# Editing an antibody Fv against the Sog VWFC domain

The target was a VWFC domain of the Drosophila melanogaster dorsal-ventral patterning protein Sog: TECQFGKVLRELGSTWYADLGPPFGVMYCIKCECVAIPKKRRIVARVQCRNIKNECPPAKCDDPISLPGKCCKTCP

The starting Fv was: VH: QVQLVQSGAEVKKPGASVKVSCKAFGYTFTDYIIHWVRQAPGQGLEWVGWIDPKSGETNYAQKFQGRVTMTRDTSISTAYMELSRLRSDDTAVYYCARLKRGEMSMDIWGQGTMVTVSS VL: DIQMTQSPSSVSASVGDRVTIACRASESVFFLLNWYQQRPGKAPQLLIYAINNLQSGVPSRFSGSGSGTDFTLTINSLQPEDFATYYCQQAYDKSFTFGGGTKLEIK

Co-folded model of the target and the binder:
Amino acid sequence: TECQFGKVLRELGSTWYADLGPPFGVMYCIKCECVAIPKKRRIVARVQCRNIKNECPPAKCDDPISLPGKCCKTCP
Amino acid sequence: QVQLVQSGAEVKKPGASVKVSCKAFGYTFTDYIIHWVRQAPGQGLEWVGWIDPKSGETNYAQKFQGRVTMTRDTSISTAYMELSRLRSDDTAVYYCARLKRGEMSMDIWGQGTMVTVSS
Amino acid sequence: DIQMTQSPSSVSASVGDRVTIACRASESVFFLLNWYQQRPGKAPQLLIYAINNLQSGVPSRFSGSGSGTDFTLTINSLQPEDFATYYCQQAYDKSFTFGGGTKLEIK
């Protein structure tokens, strides 16, 4: 049982960040997972994605910065 | 302030071409994809295509393939859309909008350019 | 091309009402579904991106939900400024197709 995301097959339980390819690139704040969903008498695999921006840990500095390729602000 | 400012209204005859400009202010022009979207009077939004200002790569809606050309001049932070062999049903407001790559959304829109095609 | 269908095409409602607007894609667009608001005579404005993420400055009475092919925009406690046309838009493939729009009118 696998999930299809675009032209890529993803294993059950795997996680990834959506990569839409050039010129769009990777959506670093959108984390996706292939999850098992019970349906009737069977298990189906389904892609679930969420915005993780609100899950970022609090920065431990006064002036956190945003780095390319990172969703959460970091301390220099 | 971040904004997109478009060229003024155009009146054209069938068979002519029109070139609409979209000048970017307040941000790094090459960091955002520029989309063109049109809206005929009383109608919904119709995606025309996009251009990546960094590379010049384009992608056009199938309906416009062969009639639309999108270009840009990075030295003046300006994108262009040219539509040829105009027909009366090309009459519409033409918008440019920038795409925020990380969110895949059109977060800033130009004011629109009315293009009227009539005999 | 991915076809985007909105329903209803129009809805009449009163200030304070809760309104839902549906959007259906002809094939999965996963989470890449945006909503735009367009007031009469104005350019569209981004309202929600990636199903349920409010653009900066958008009031919390707006919310989005859905997955895959079926999506919903919800407006709780309508305000006078919410009377506008709403468009969904898929951003999954490189063609960025819009729905046909839903006009929200004052009753």

The site included the target's P23–F24 loop, held mainly by the heavy chain, and a hydrophobic surface around F5, L20, M27, I30 and C49, covered by CDR-L1. CDR-L2 met polar N51.

Binder residues carry the prefix H: (heavy) or L: (light) and are numbered sequentially along each chain; target residues have no prefix. Each round edited the parent, the best design so far. All structures and outcomes were computed, not measured.

## Round 1: H:W50->M + H:R101->M + L:F30->M

H:W50 and H:R101 held P23 and F24, while L:F30 lay against F5 and V47. In the triple variant, predicted binding was weaker than in the parent. No reliable pose emerged, so the cause was uncertain, although flexible methionines may have substituted poorly for flat rings and a hydrogen-bonding arginine.

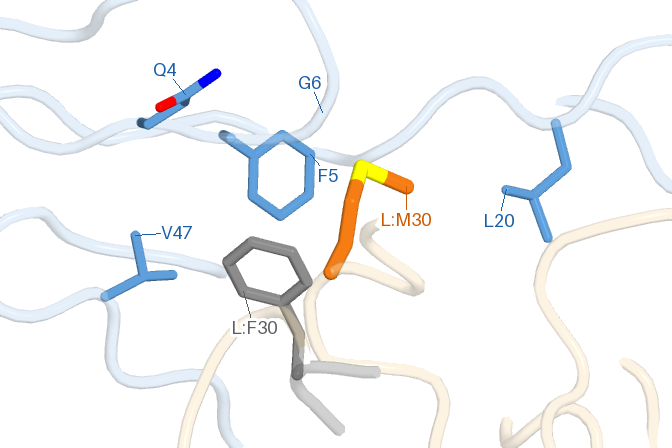
L:F30->M near F5 and V47, with the old side chain gray, the new one orange and target residues blue. Throughout, dashed lines are the polar contacts of just the one model drawn; the text goes by what most predictions agree on, which may be fewer bonds.

## Round 2: H:D52->Y + L:F30->Y

H:D52 touched P23, and L:F30 touched F5 and V47. Engineered into the parent, the tyrosines preserved predicted binding and were not kept. H:Y52 still met P23, and L:Y30 hydrogen-bonded to the G6 backbone. Lost contacts, including that with V47, may have offset the new bond.

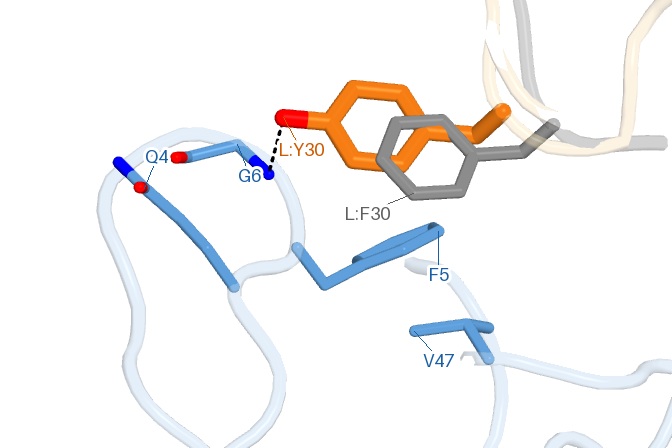
L:F30->Y beside F5, G6 and V47.

## Round 3: H:I33->V + L:F31->S + L:N52->D

H:I33 contacted P23 and F24, L:F31 nestled among F5, A18, M27, I30, C32 and C49, and L:N52 had no stable partner. So edited, the Fv was predicted to bind about as strongly, and the parent stayed. H:V33 retained its contacts, whereas L:S31 kept only C49. Neighbors may have compensated, as L:F30 reached C49 and L:L32 reached I30.

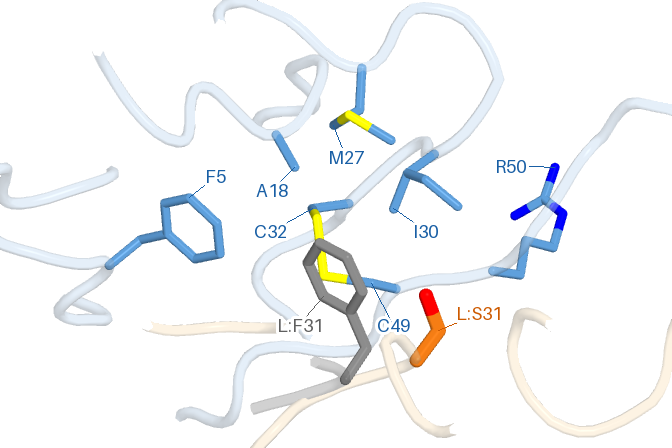
L:F31->S among F5, M27, I30 and C49.

## Round 4: H:G102->Y + L:F30->Y + L:A91->M

H:G102 grazed M27, L:A91 grazed L20, and L:F30 rested on F5 and V47. In this variant, modelled binding was about as strong as in the parent, which was retained. L:Y30 again bonded to the G6 backbone. Neither H:Y102 nor L:M91 found firm contact, so their bulk apparently added little.

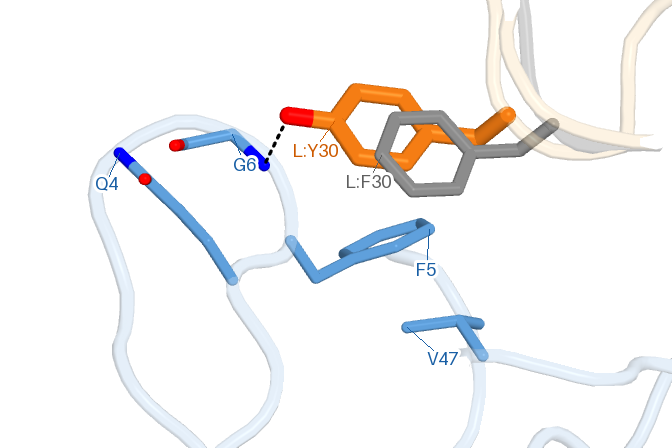
L:F30->Y near Q4, F5 and G6.

## Round 5: L:F30->Y + L:L32->V

L:F30 met F5 and V47, while L:L32 covered L20 and M27. Introduced together, the edits left predicted binding about unchanged and were dropped. L:Y30 bonded to the Q4 and G6 backbones, but the shorter L:V32 lost steady contact, perhaps cancelling the benefit.

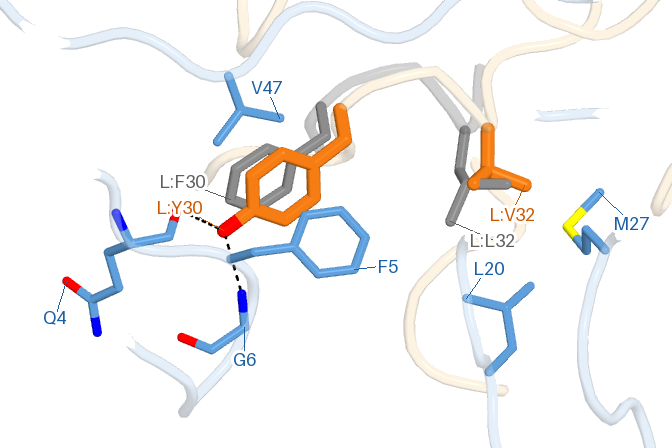
L:F30->Y + L:L32->V with Q4, G6, L20 and M27.

## Round 6: H:D52->Y + L:F30->Y + L:F31->L

H:D52 touched P23, L:F30 touched F5 and V47, and L:F31 occupied the patch around M27, I30 and C49. With these edits, the Fv was predicted to bind more strongly and became the parent.

L:L31 lay along I30, C49, R50 and N51. L:Y30 contacted F5, V47 and C49 and bonded to the G6 backbone, while H:Y52 stayed on P23. Only the leucine distinguished this variant from round 2, so it made the difference in this background. Smaller but still hydrophobic, it may have let CDR-L1 settle against the target's strands.

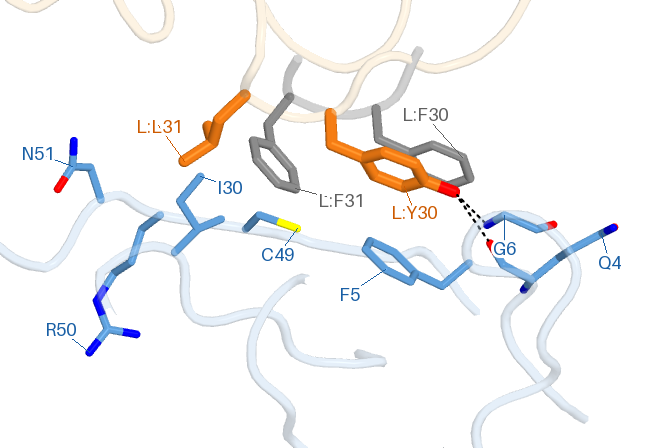
L:F31->L + L:F30->Y against F5, G6, I30 and C49.

## Round 7: L:L32->V + L:N52->S

L:L32 now contacted L20 and I30, while L:N52 lacked a steady partner. In the double variant, predicted binding was weaker than in the parent. L:V32 kept only I30, L:Y30 lost V47 and C49, and L:L31 exchanged I30 for L20. CDR-L1 seemed to have loosened its hold on the strands.

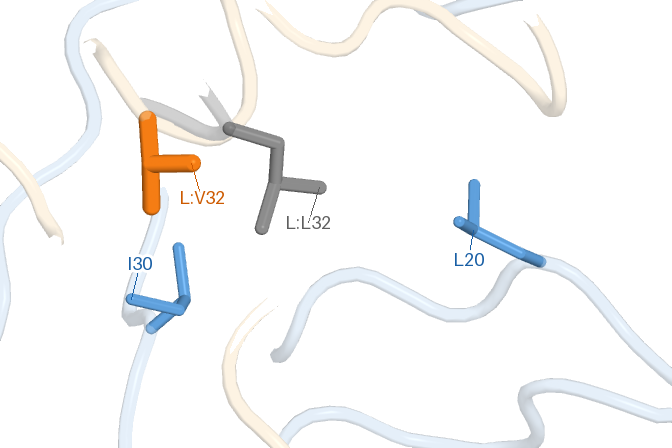
L:L32->V beside L20 and I30.

## Round 8: L:L32->V + L:N53->S

L:L32 lay on L20 and I30, and L:N53 only brushed N51 and N54. Built into the parent, the pair preserved computed binding and was not adopted. L:V32 moved to M27. L:S53, L:N52 and the L:A50 backbone hydrogen-bonded to N51, and L:Y49 to K53. The contacts did not explain why these bonds brought no gain.

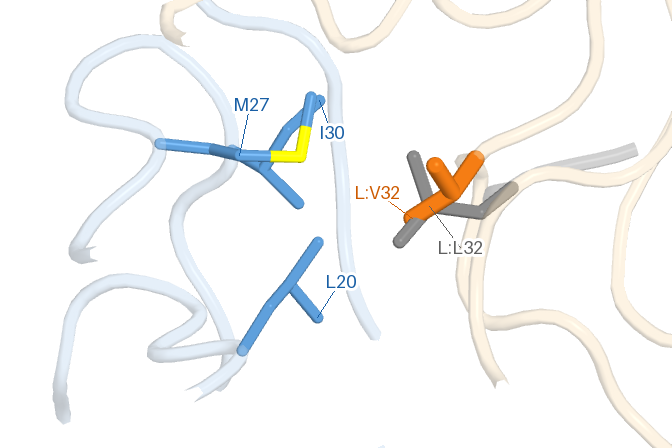
L:L32->V with L20, M27 and I30.

## Round 9: L:L32->V + L:N53->S + L:A91->T

L:L32 touched L20 and I30, L:N53 skirted N51 and N54, and L:A91 grazed L20. Edited this way, the Fv was expected to bind less strongly. L:V32 met M27 and L:S53 bonded to N51, but L:T91 found no stable contact. As the only addition to round 8, threonine probably acted indirectly here: L:Y30 lost V47 and C49, and L:L31 lost I30.

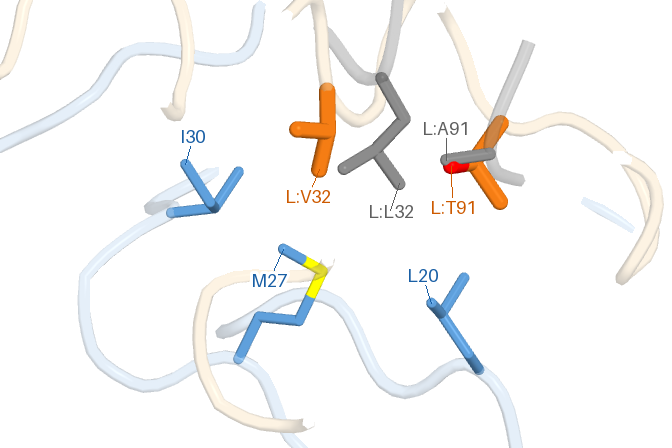
L:L32->V + L:A91->T near L20, M27 and I30.

## Round 10: L:L32->V + L:N52->S + L:N53->S

L:L32 contacted L20 and I30, while neither asparagine held the target firmly. In this variant, modelled binding was weaker than in the parent. L:V32 and L:S53 behaved as in round 8, but L:S52, the sole difference, scarcely reached N51. L:Y30 lost V47 and C49, and L:K94 lost its bond to the P22 backbone, suggesting that the shorter side chain unsettled the interface in this background.

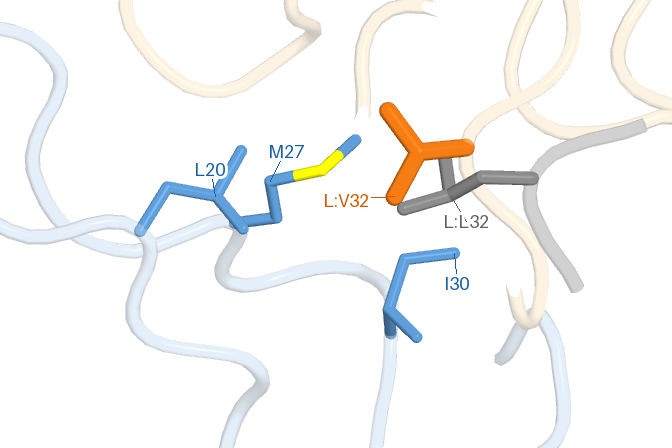
L:L32->V among L20, M27 and I30.

## Round 11: H:E57->F + L:L31->Y

H:E57 skimmed P22 and P23, and L:L31 contacted I30, C49, R50 and N51. Placed in the parent, the aromatic edits roughly maintained predicted binding and were set aside. H:F57 remained peripheral, and L:Y31 kept only I30 and C49. A bond from L:Y92 to the G6 backbone may have helped balance the losses.

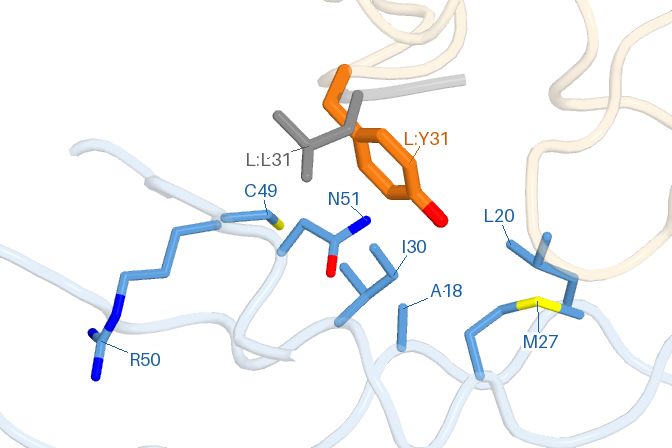
L:L31->Y near I30, C49, R50 and N51.

## Round 12: H:Y52->D + L:K94->R

H:Y52 rested on P23, while L:K94 touched F24 and bonded to the P22 backbone. With both replaced, the Fv was predicted to bind about as strongly, and the parent stood. H:D52 still met P23, and L:R94 kept the bond but lost F24. The ring at H:52 thus appeared dispensable.

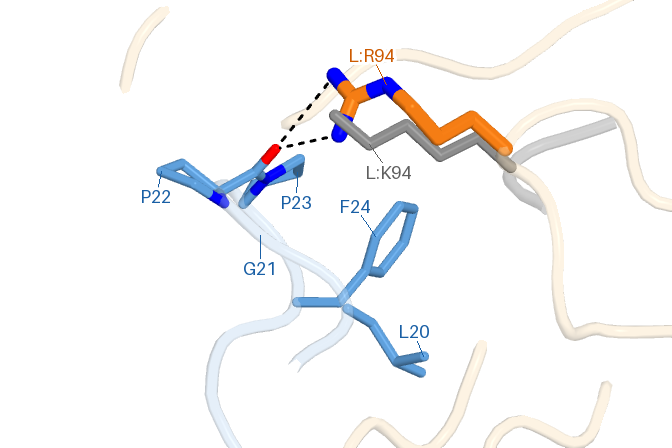
L:K94->R beside P22, P23 and F24.

## Round 13: L:Y30->T + L:L31->F

L:Y30 engaged F5, G6, V47 and C49, and L:L31 lay along I30 and C49–N51. In the edited Fv, computed binding was weaker than in the parent. The pose shifted, L:T30 kept only F5, and L:F31 returned to its original patch. H:K100 also approached K53, so charge repulsion may have compounded the loss of the tyrosine's contacts.

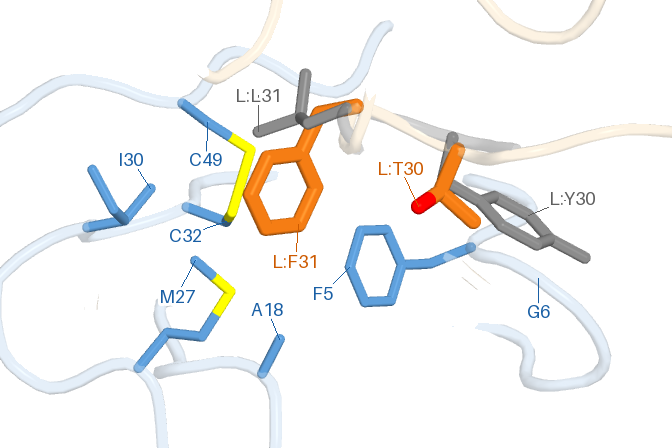
L:Y30->T + L:L31->F near F5, I30 and C49, with the old binder superposed on the new pose.

## Round 14: L:I51->A + L:N53->S

L:I51 had no stable target contact, and L:N53 lightly touched N51 and N54. Engineered into the parent, these edits tightened predicted binding and were carried forward.

L:S53, L:N52 and the L:A50 backbone all hydrogen-bonded to N51, whose amide can both donate and accept such bonds. L:A51 made no steady contact. Similar bonds had brought no gain in round 8, so alanine may have eased the loop's fit, although that variant also differed at L:32.

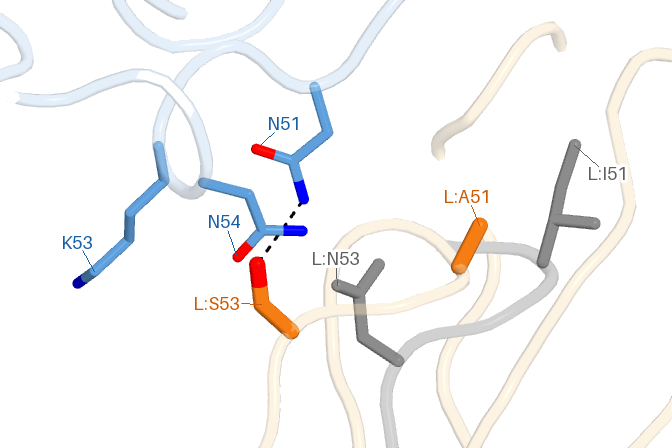
L:I51->A + L:N53->S near N51, K53 and N54.

## Round 15: L:N52->S + L:D93->T

L:N52 now bonded to N51, whereas L:D93 had no lasting contact. After these edits, the Fv was expected to bind about as strongly, and the parent remained. L:S52 kept the N51 bond, perhaps explaining why serine was tolerated here, and L:T93 stayed unengaged. L:Y30 lost its G6 bond and L:F96 lost F24, without evident cost.

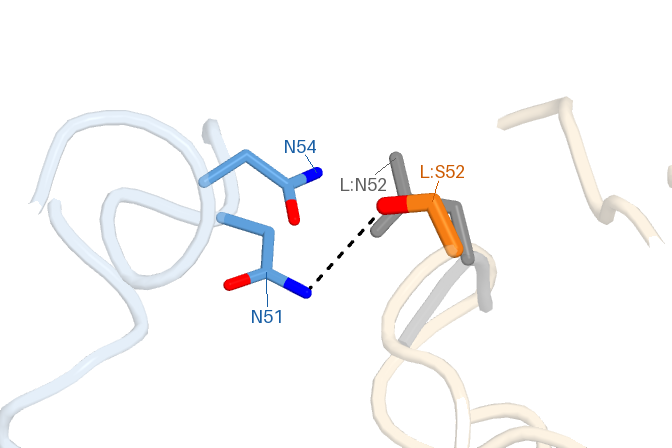
L:N52->S beside N51 and N54.

## Round 16: L:L32->V + L:A91->T

L:L32 lay against L20 and I30, and L:A91 just reached L20. In this variant, predicted binding was stronger than in the parent, which it replaced.

L:V32 moved to M27, L:T91 only grazed L20, and L:K94 let go of P22 and F24, none of which explained the gain. The variant differed from round 9 only by L:I51->A, suggesting that the smaller residue there helped the loops accommodate the branched valine and threonine.

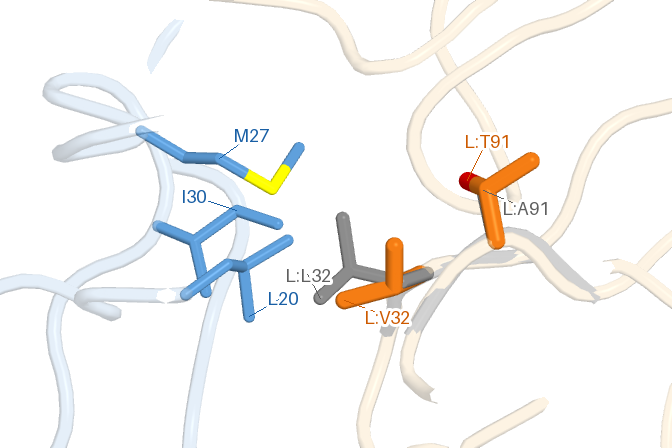
L:L32->V + L:A91->T with L20, M27 and I30.

## Round 17: H:G102->N + H:M104->I + L:F96->M

H:G102 brushed V26 and M27, H:M104 contacted L20, F24 and M27, and L:F96 met F24. Introduced into the parent, the edits greatly loosened predicted binding. H:I104 and L:M96 kept the same partners, and H:N102 bonded to the F24 and V26 backbones, but H:R101 came off F24. A poorer fit around that ring may have outweighed the new bonds, though no single edit could be blamed.

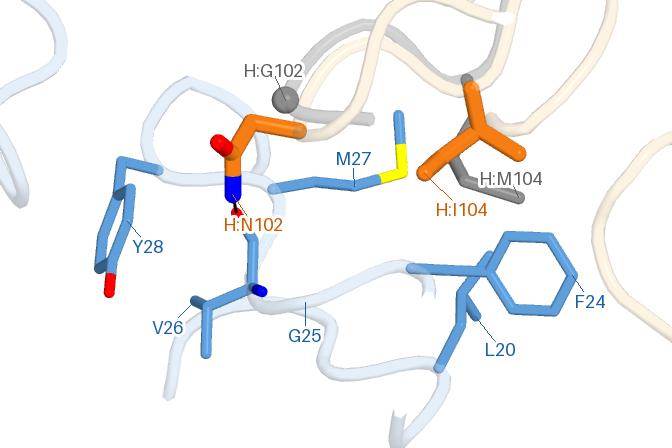
H:G102->N + H:M104->I near L20, F24, V26 and M27.

## The resulting design and the target's preferences

The best design came from round 16 and was predicted to bind far more strongly than the starting Fv. It carried H:D52->Y + L:F30->Y + L:F31->L + L:L32->V + L:I51->A + L:N53->S + L:A91->T.

Its sequence was: VH: QVQLVQSGAEVKKPGASVKVSCKAFGYTFTDYIIHWVRQAPGQGLEWVGWIYPKSGETNYAQKFQGRVTMTRDTSISTAYMELSRLRSDDTAVYYCARLKRGEMSMDIWGQGTMVTVSS VL: DIQMTQSPSSVSASVGDRVTIACRASESVYLVLNWYQQRPGKAPQLLIYAANSLQSGVPSRFSGSGSGTDFTLTINSLQPEDFATYYCQQTYDKSFTFGGGTKLEIK

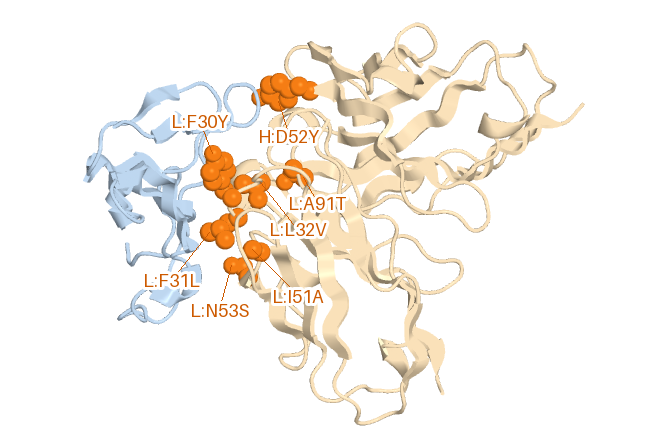
The final complex, with the target pale blue, the binder pale orange and side chains differing from the start as orange spheres.

The predictions favored a largely aromatic and aliphatic enclosure for P23 and F24, formed by H:I33, H:W50, H:L99, H:M104 and L:F96, with H:R101 bonding to the loop backbone. Against the strands, they favored tyrosine at L:30 paired with a medium-sized hydrophobic residue, leucine, at L:31. N51 was best served by short polar side chains at L:52 and L:53, next to a small L:A51. At the edges, L:Y49 bonded to K53 and L:Y92 to the G6 backbone. The pair L:V32 and L:T91 helped only with L:A51 present.

The predictions argued against replacing several residues around F24 at once, and against combinations that pulled L:30 off both V47 and C49. Variants with extra bulk at H:57 or H:102 brought no gain, and added hydrogen bonds did not reliably help when hydrophobic contacts were lost.